The target is precorrin-6A/cobalt-precorrin-6A reductase from Pseudomonadota.

Target sequence: VIAATHPYAARISQNAVIATEATKIPLVRLERPLWEKQPGDNWIDIANETEAARAIPPGENVFLALGRQHIAPFAKRADVHFVIRMIDPPEVTLPRHCEIILARPGDYDAEADFLTGRRIGLIVSRNSGGTVSYAKIGAARDLALPVMMIARPPVAAKTVVATVPQAIAFARSVLNF

Starting minibinder sequence: SWEALIKFVLSMIYQYTEEGDTTKEGKEKLEELVEFMEKIMKEGPTEEGKEKLLDKLEEFLEAMEKSEI

Computed backbone of the complex, before any changes:
Amino acid sequence: VIAATHPYAARISQNAVIATEATKIPLVRLERPLWEKQPGDNWIDIANETEAARAIPPGENVFLALGRQHIAPFAKRADVHFVIRMIDPPEVTLPRHCEIILARPGDYDAEADFLTGRRIGLIVSRNSGGTVSYAKIGAARDLALPVMMIARPPVAAKTVVATVPQAIAFARSVLNF
Amino acid sequence: SWEALIKFVLSMIYQYTEEGDTTKEGKEKLEELVEFMEKIMKEGPTEEGKEKLLDKLEEFLEAMEKSEI
């Protein structure tokens, strides 16, 4: 099986070998350590967005914290009310009953107020790791709300860097060789 | 080497485009990075160009991180 050349690879490298190799499994990944379940968390482990959409009970009021590229599987649930947060306006089919919130994650107090104010009964989230979007998880814990936690896909990579500074240090090191 | 850096940058781009939550800011930084790389591929890397590339890569990766929801 031959992977198709990615458009950005073709633009960056006119060397066919480099462009072809770049469409294969990445040698290096930037991955934050996963969030770990804490006492009081009610996490429901889910493999992917399709399975999450299938598992939502009818009539729920659900917070989708997945980004605009990952909401399509939920569009078929006309029996669920979704509150969907995204940074930029959606460009995909939306669920019939939803509220769109254009915002970035808030701090702990803001997330707790958001969850209670909208009477959220279930959160769907990916395990992003790090601190940027963690506040909703801590708030859910203290509010005793269930979280469908979508698993991070397994990947094969020789090198993992955990932070942006580490990625740049790595890039500098390979440049100098 | 220059080739090793190209492969690393493409690895980051693939991670973003295949798995990331794309945003307008992220796409803008990605295009800036790609356009800059196209330029220095034609002109050949200079020390100034290498440092600017690392800056643009950093800006792109920071935009990826800020896309978390």

All structures and binding effects described here are computed, not measured.

After L30V/E31F, in helix 2, the binder is predicted to bind more loosely. Val30 still touches target Tyr8, but position 31 trades a salt bridge with target Arg11 for contact with that same tyrosine. Replacing a polar side chain with a nonpolar ring may be the cost, though neither swap is tested alone.

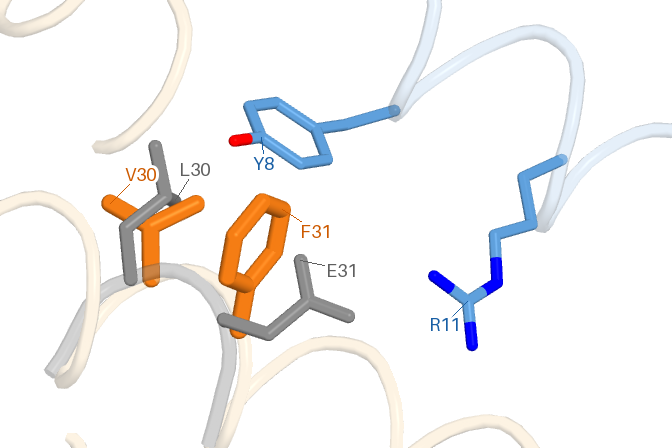
L30V/E31F near target Tyr8 and Arg11, with old side chains gray, new ones orange and target residues blue. Here and below, any dashes link polar atoms that lie close in one sampled model; the text counts only contacts that most of the models share.

Carrying S11K, the binder is predicted to be impaired relative to the parent sequence, meaning the best design so far. In helix 1, Ser11 only grazes target Pro26, Leu27 and Val28, whereas lysine lies against target Ile25 and Leu27. This nonpolar patch may suit a long, charged side chain poorly.

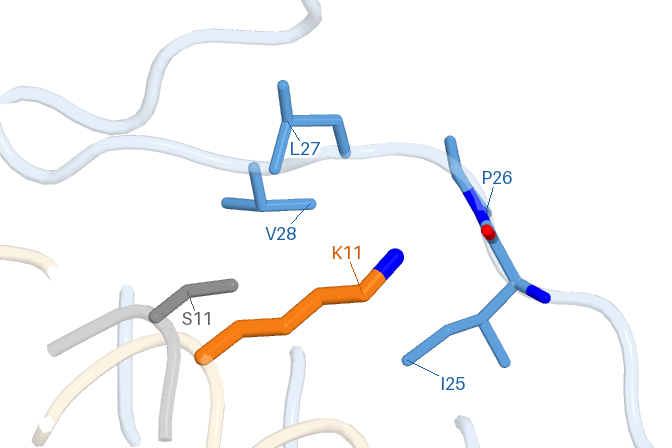
S11K beside target Ile25, Pro26, Leu27 and Val28.

For K66A/I69D, the predicted change in binding is a decrease. Position 66 loses its backbone hydrogen bond to target Arg104. The binder's terminal residue leaves target Ala65, Leu66, Arg85 and Met86, and its new salt bridge with target Lys136 apparently does not compensate.

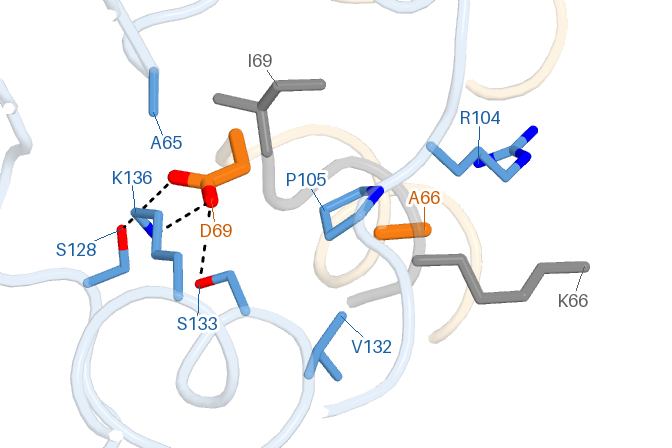
K66A/I69D with target Ala65, Arg104, Pro105 and Lys136.

After K24R, the binder is predicted to bind more tightly, and this candidate becomes the parent sequence. Like lysine, arginine touches target Asp88 and hydrogen-bonds to it through the backbone, so local contacts do not explain the gain. Elsewhere, binder Tyr14 reaches target Ala9, and binder Glu18 pairs with target Arg29.

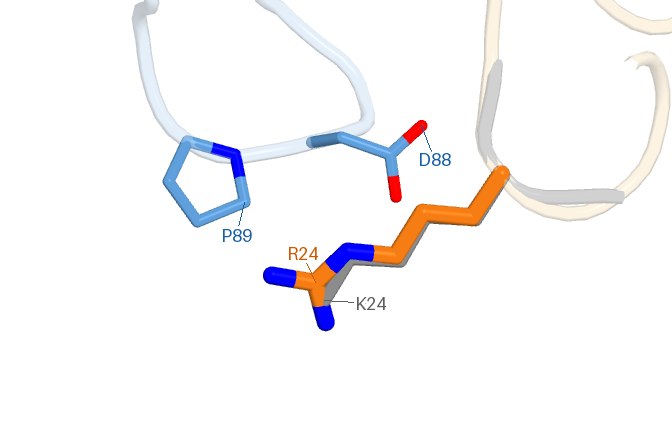
K24R next to target Asp88 and Pro89.

Carrying L10M/L30M/E31Q/E58I, the binder is greatly impaired in predicted binding. Met10 loses leucine's close fit against target Ala9 and Ile12, Met30 lets go of target Tyr8, and Gln31 cannot keep the salt bridge to target Arg11. Ile58 stays on target Ile168. Loosening several neighboring contacts at once plausibly explains the drop.

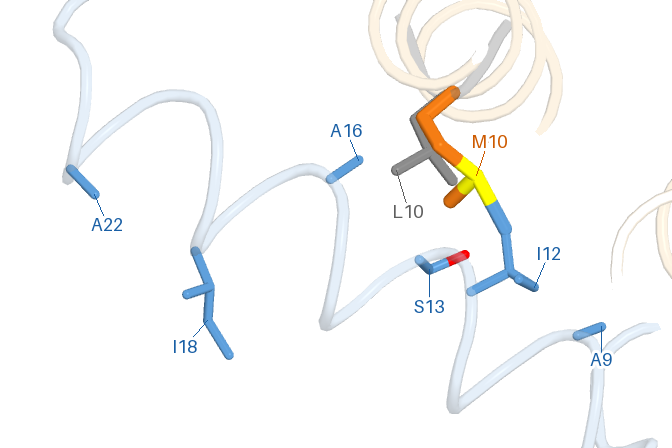
L10M among target Ala9, Ile12 and Ala16.

For I69D alone, the computed effect is a decrease in binding. Aspartate stays by target Ala65 and Leu66 and gains polar partners, including target Arg126 and Ser128, but no longer nestles against target Arg85 and Met86. The site seems to prefer a hydrophobic side chain even when a salt bridge is available.

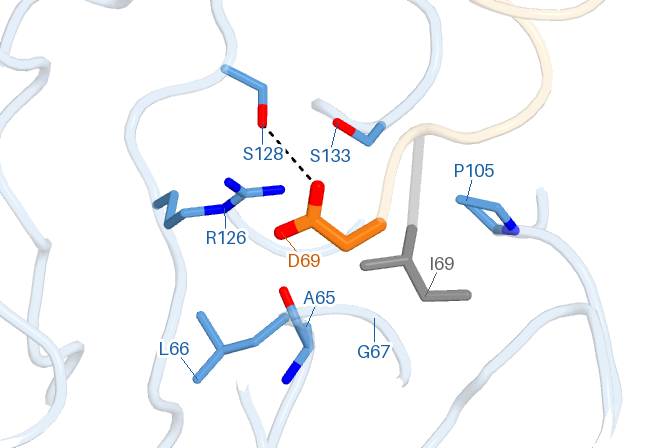
I69D with target Ala65, Leu66, Arg126 and Ser128.

After F8V/T22Q, binding is expected to be tighter, and both swaps carry forward. In helix 1, the smaller Val8 keeps target Val28 and Phe170, gives up Ala167 and Ala171, and picks up Leu27. In the following loop, Gln22 rests against target Gln69 and makes backbone hydrogen bonds to it and target Arg68. Either swap could be responsible.

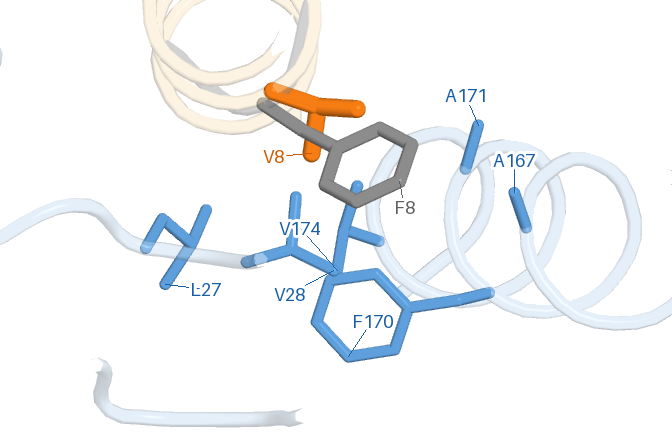
F8V amid target Leu27, Val28, Ala167, Phe170 and Ala171.

Carrying A4G/E31N/M37L/L54I, the binder is essentially unchanged in predicted binding, so the parent sequence stays. Gly4 largely releases target Val174, Leu37 loses target Ile12, and position 54 shifts from target Ala171 to Ile168. Asn31 replaces the salt bridge to target Arg11 with a hydrogen bond to target Tyr8, suggesting that the bridge is dispensable or its loss can be offset.

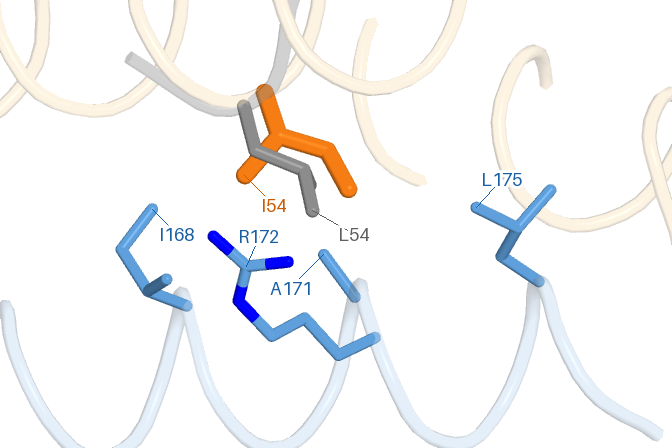
L54I near target Ile168, Ala171 and Arg172.

For M12F, the predicted change in binding is negligible, and the swap is not kept. Methionine in helix 1 already covers target Val28 and Leu30. The ring also reaches target Arg29 and Ala167, but the wider contact brings no evident benefit.

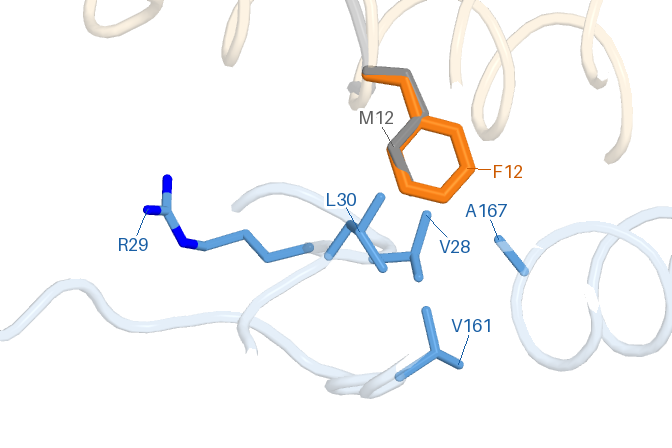
M12F beside target Val28, Arg29, Leu30 and Ala167.

After A4G/D21I/L54I/K66R, the binder is predicted to bind more tightly, and all four swaps enter the parent sequence. Loop residue 21 exchanges contact with target Gly67 for a backbone hydrogen bond to target Gln69, while nearby binder Glu19 gains one to target His70. Arg66 retains the backbone bond to target Arg104. Gly4 and Ile54 behave as in the earlier neutral candidate, which hints at a better-seated loop, though no swap is isolated.

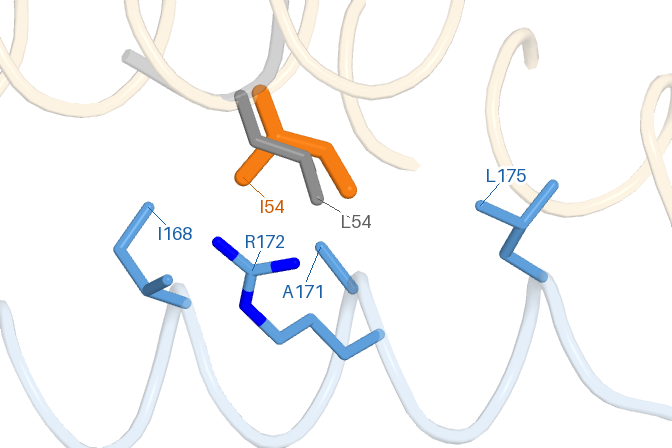
L54I with target Ile168, Ala171, Arg172 and Leu175.

Carrying M12F/I69V, the binder is predicted to match the parent sequence, which is retained. Phe12 again reaches target Ala167. Val69 keeps target Ala65, Leu66 and the backbone bond to target Arg85, and touches target Ile87 in place of Met86. A smaller hydrophobic terminus seems tolerable, at least in this pairing.

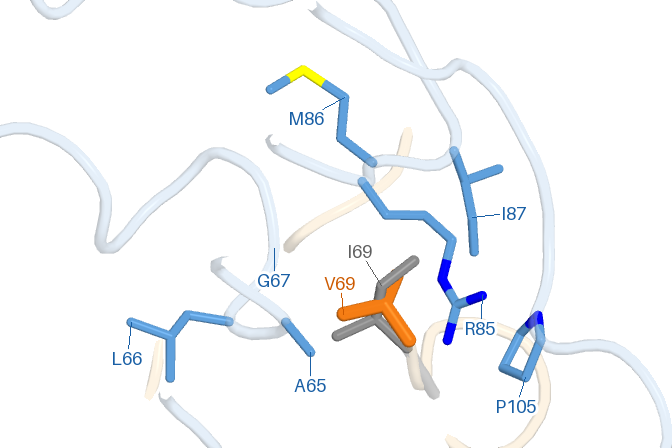
I69V among target Ala65, Leu66, Arg85, Met86 and Ile87.

For K50N, no clear change in binding is computed, and lysine stays. Both residues meet target Leu175 from helix 3, so this contact probably does not depend on a positive charge.

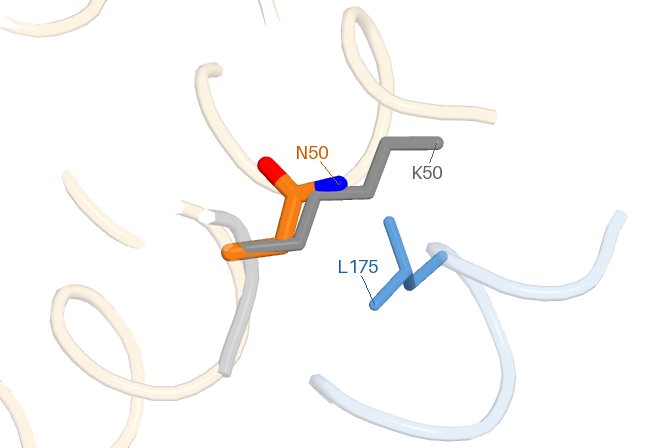
K50N next to target Leu175.

After L5V/M12K/Y14H/I21Q, the binder is expected to bind far more loosely. It cannot be placed reliably on the target, so its new contacts are unknown. In the parent sequence, Leu5 meets target Leu175, Met12 covers target Val28 through Leu30, Tyr14 lies against target His6, Ala22 and Thr23, and the Ile21 backbone bonds to target Gln69. Shrinking or polarizing these side chains together may undo the hydrophobic face of helix 1.

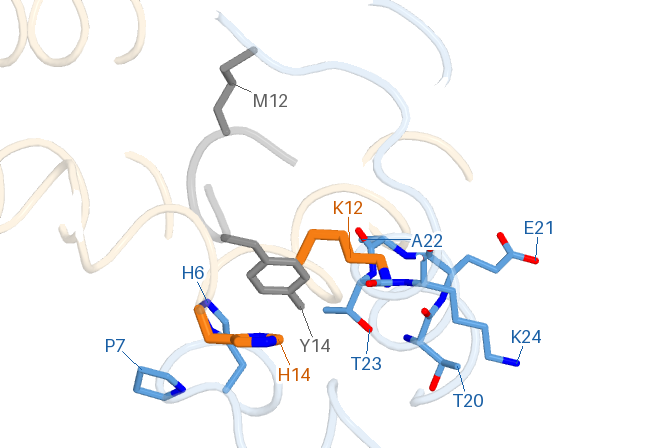
M12K and Y14H, laid onto the parent sequence's pose, near target His6, Ala22 and Thr23.

Carrying K7N/L57T, the binder is about unchanged in expected binding, and neither swap is kept. Asn7 still touches target Leu27 but loses the salt bridge to target Glu21, and Thr57 falls away from target Ile168. Neither lost contact appears essential.

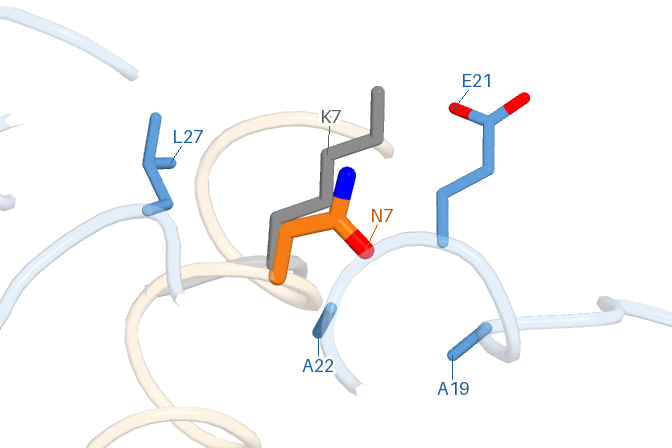
K7N near target Glu21, Ala22 and Leu27.

For K7M/R24Y, the predicted binding change is close to none, leaving the parent sequence in place. Met7 leans on target Glu21 and Ala22 without a salt bridge. Tyr24 preserves the backbone bond to target Asp88 and spreads onto target Arg68 and Pro89. The effects may be small or may cancel.

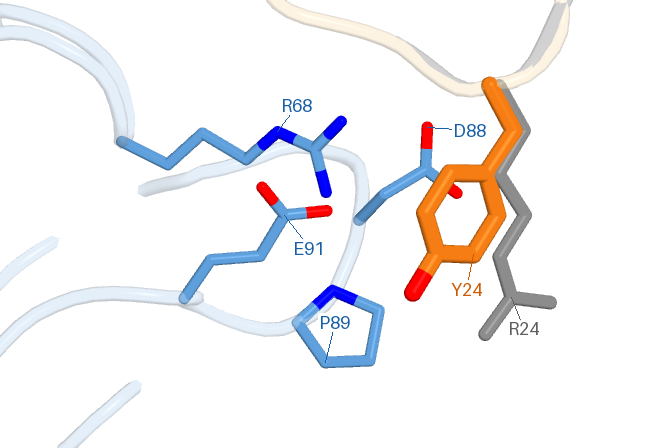
R24Y with target Arg68, Asp88 and Pro89.

After K27E, the binder is predicted to bind much as before, and the swap is not adopted. In helix 2, a like-charge encounter with target Arg68 becomes a salt bridge. The contacts do not explain the lack of gain, though water may screen both interactions.

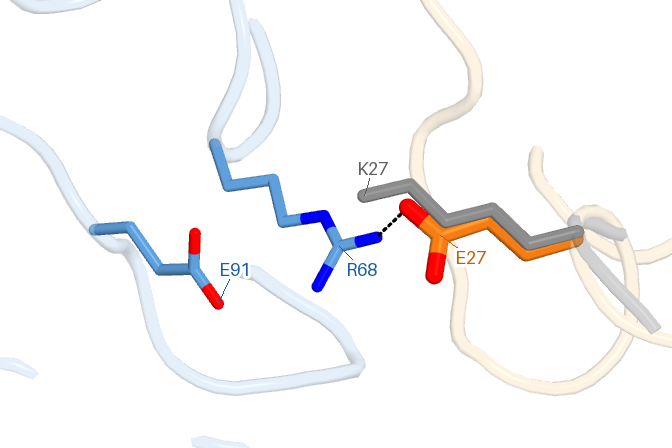
K27E beside target Arg68 and Glu91.

The best design overall carries A4G/F8V/D21I/T22Q/K24R/L54I/K66R and is predicted to bind far better than the start, with a confidently modelled interface.

Final sequence: SWEGLIKVVLSMIYQYTEEGIQTREGKEKLEELVEFMEKIMKEGPTEEGKEKLIDKLEEFLEAMERSEI

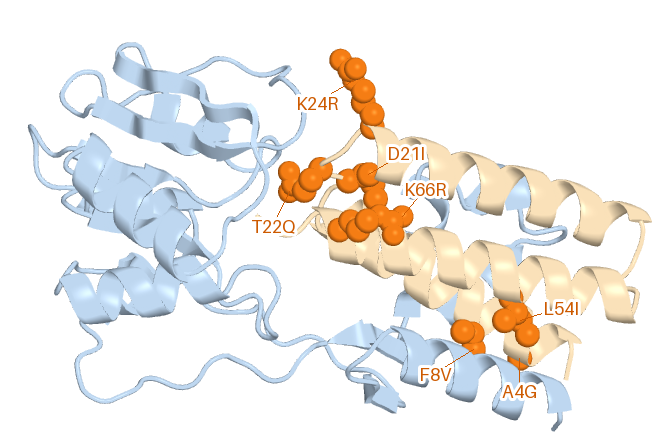
The final complex, with the target pale blue, the binder pale orange and side chains that differ from the start as orange spheres.

The predictions favor a binder with a largely hydrophobic face on helix 1: Leu5 and Val8 against the target helix spanning Phe170 to Leu175, Leu10 on target Ile12, methionine or phenylalanine at 12 over target Val28 and Leu30, and Tyr14 by target His6. Serine is preferred to lysine at binder position 11. Binder Leu30 on target Tyr8 and a polar partner at 31 for target Arg11 or Tyr8 appear worth keeping, as does a branched hydrophobic residue at 69 beside target Ala65 and Leu66. Arginine is favored over lysine at 24, next to target Asp88. Ile21 and Gln22, whose backbones bond to target Gln69, belong to the favored design too, although each arrives with other swaps.

The predictions disfavor aspartate at binder position 69, making the helix 1 face smaller and more polar, and disturbing positions 30 and 31 together. They give little reason to add aromatic bulk at 12 or 24, or to pursue salt bridges at 7 or 27.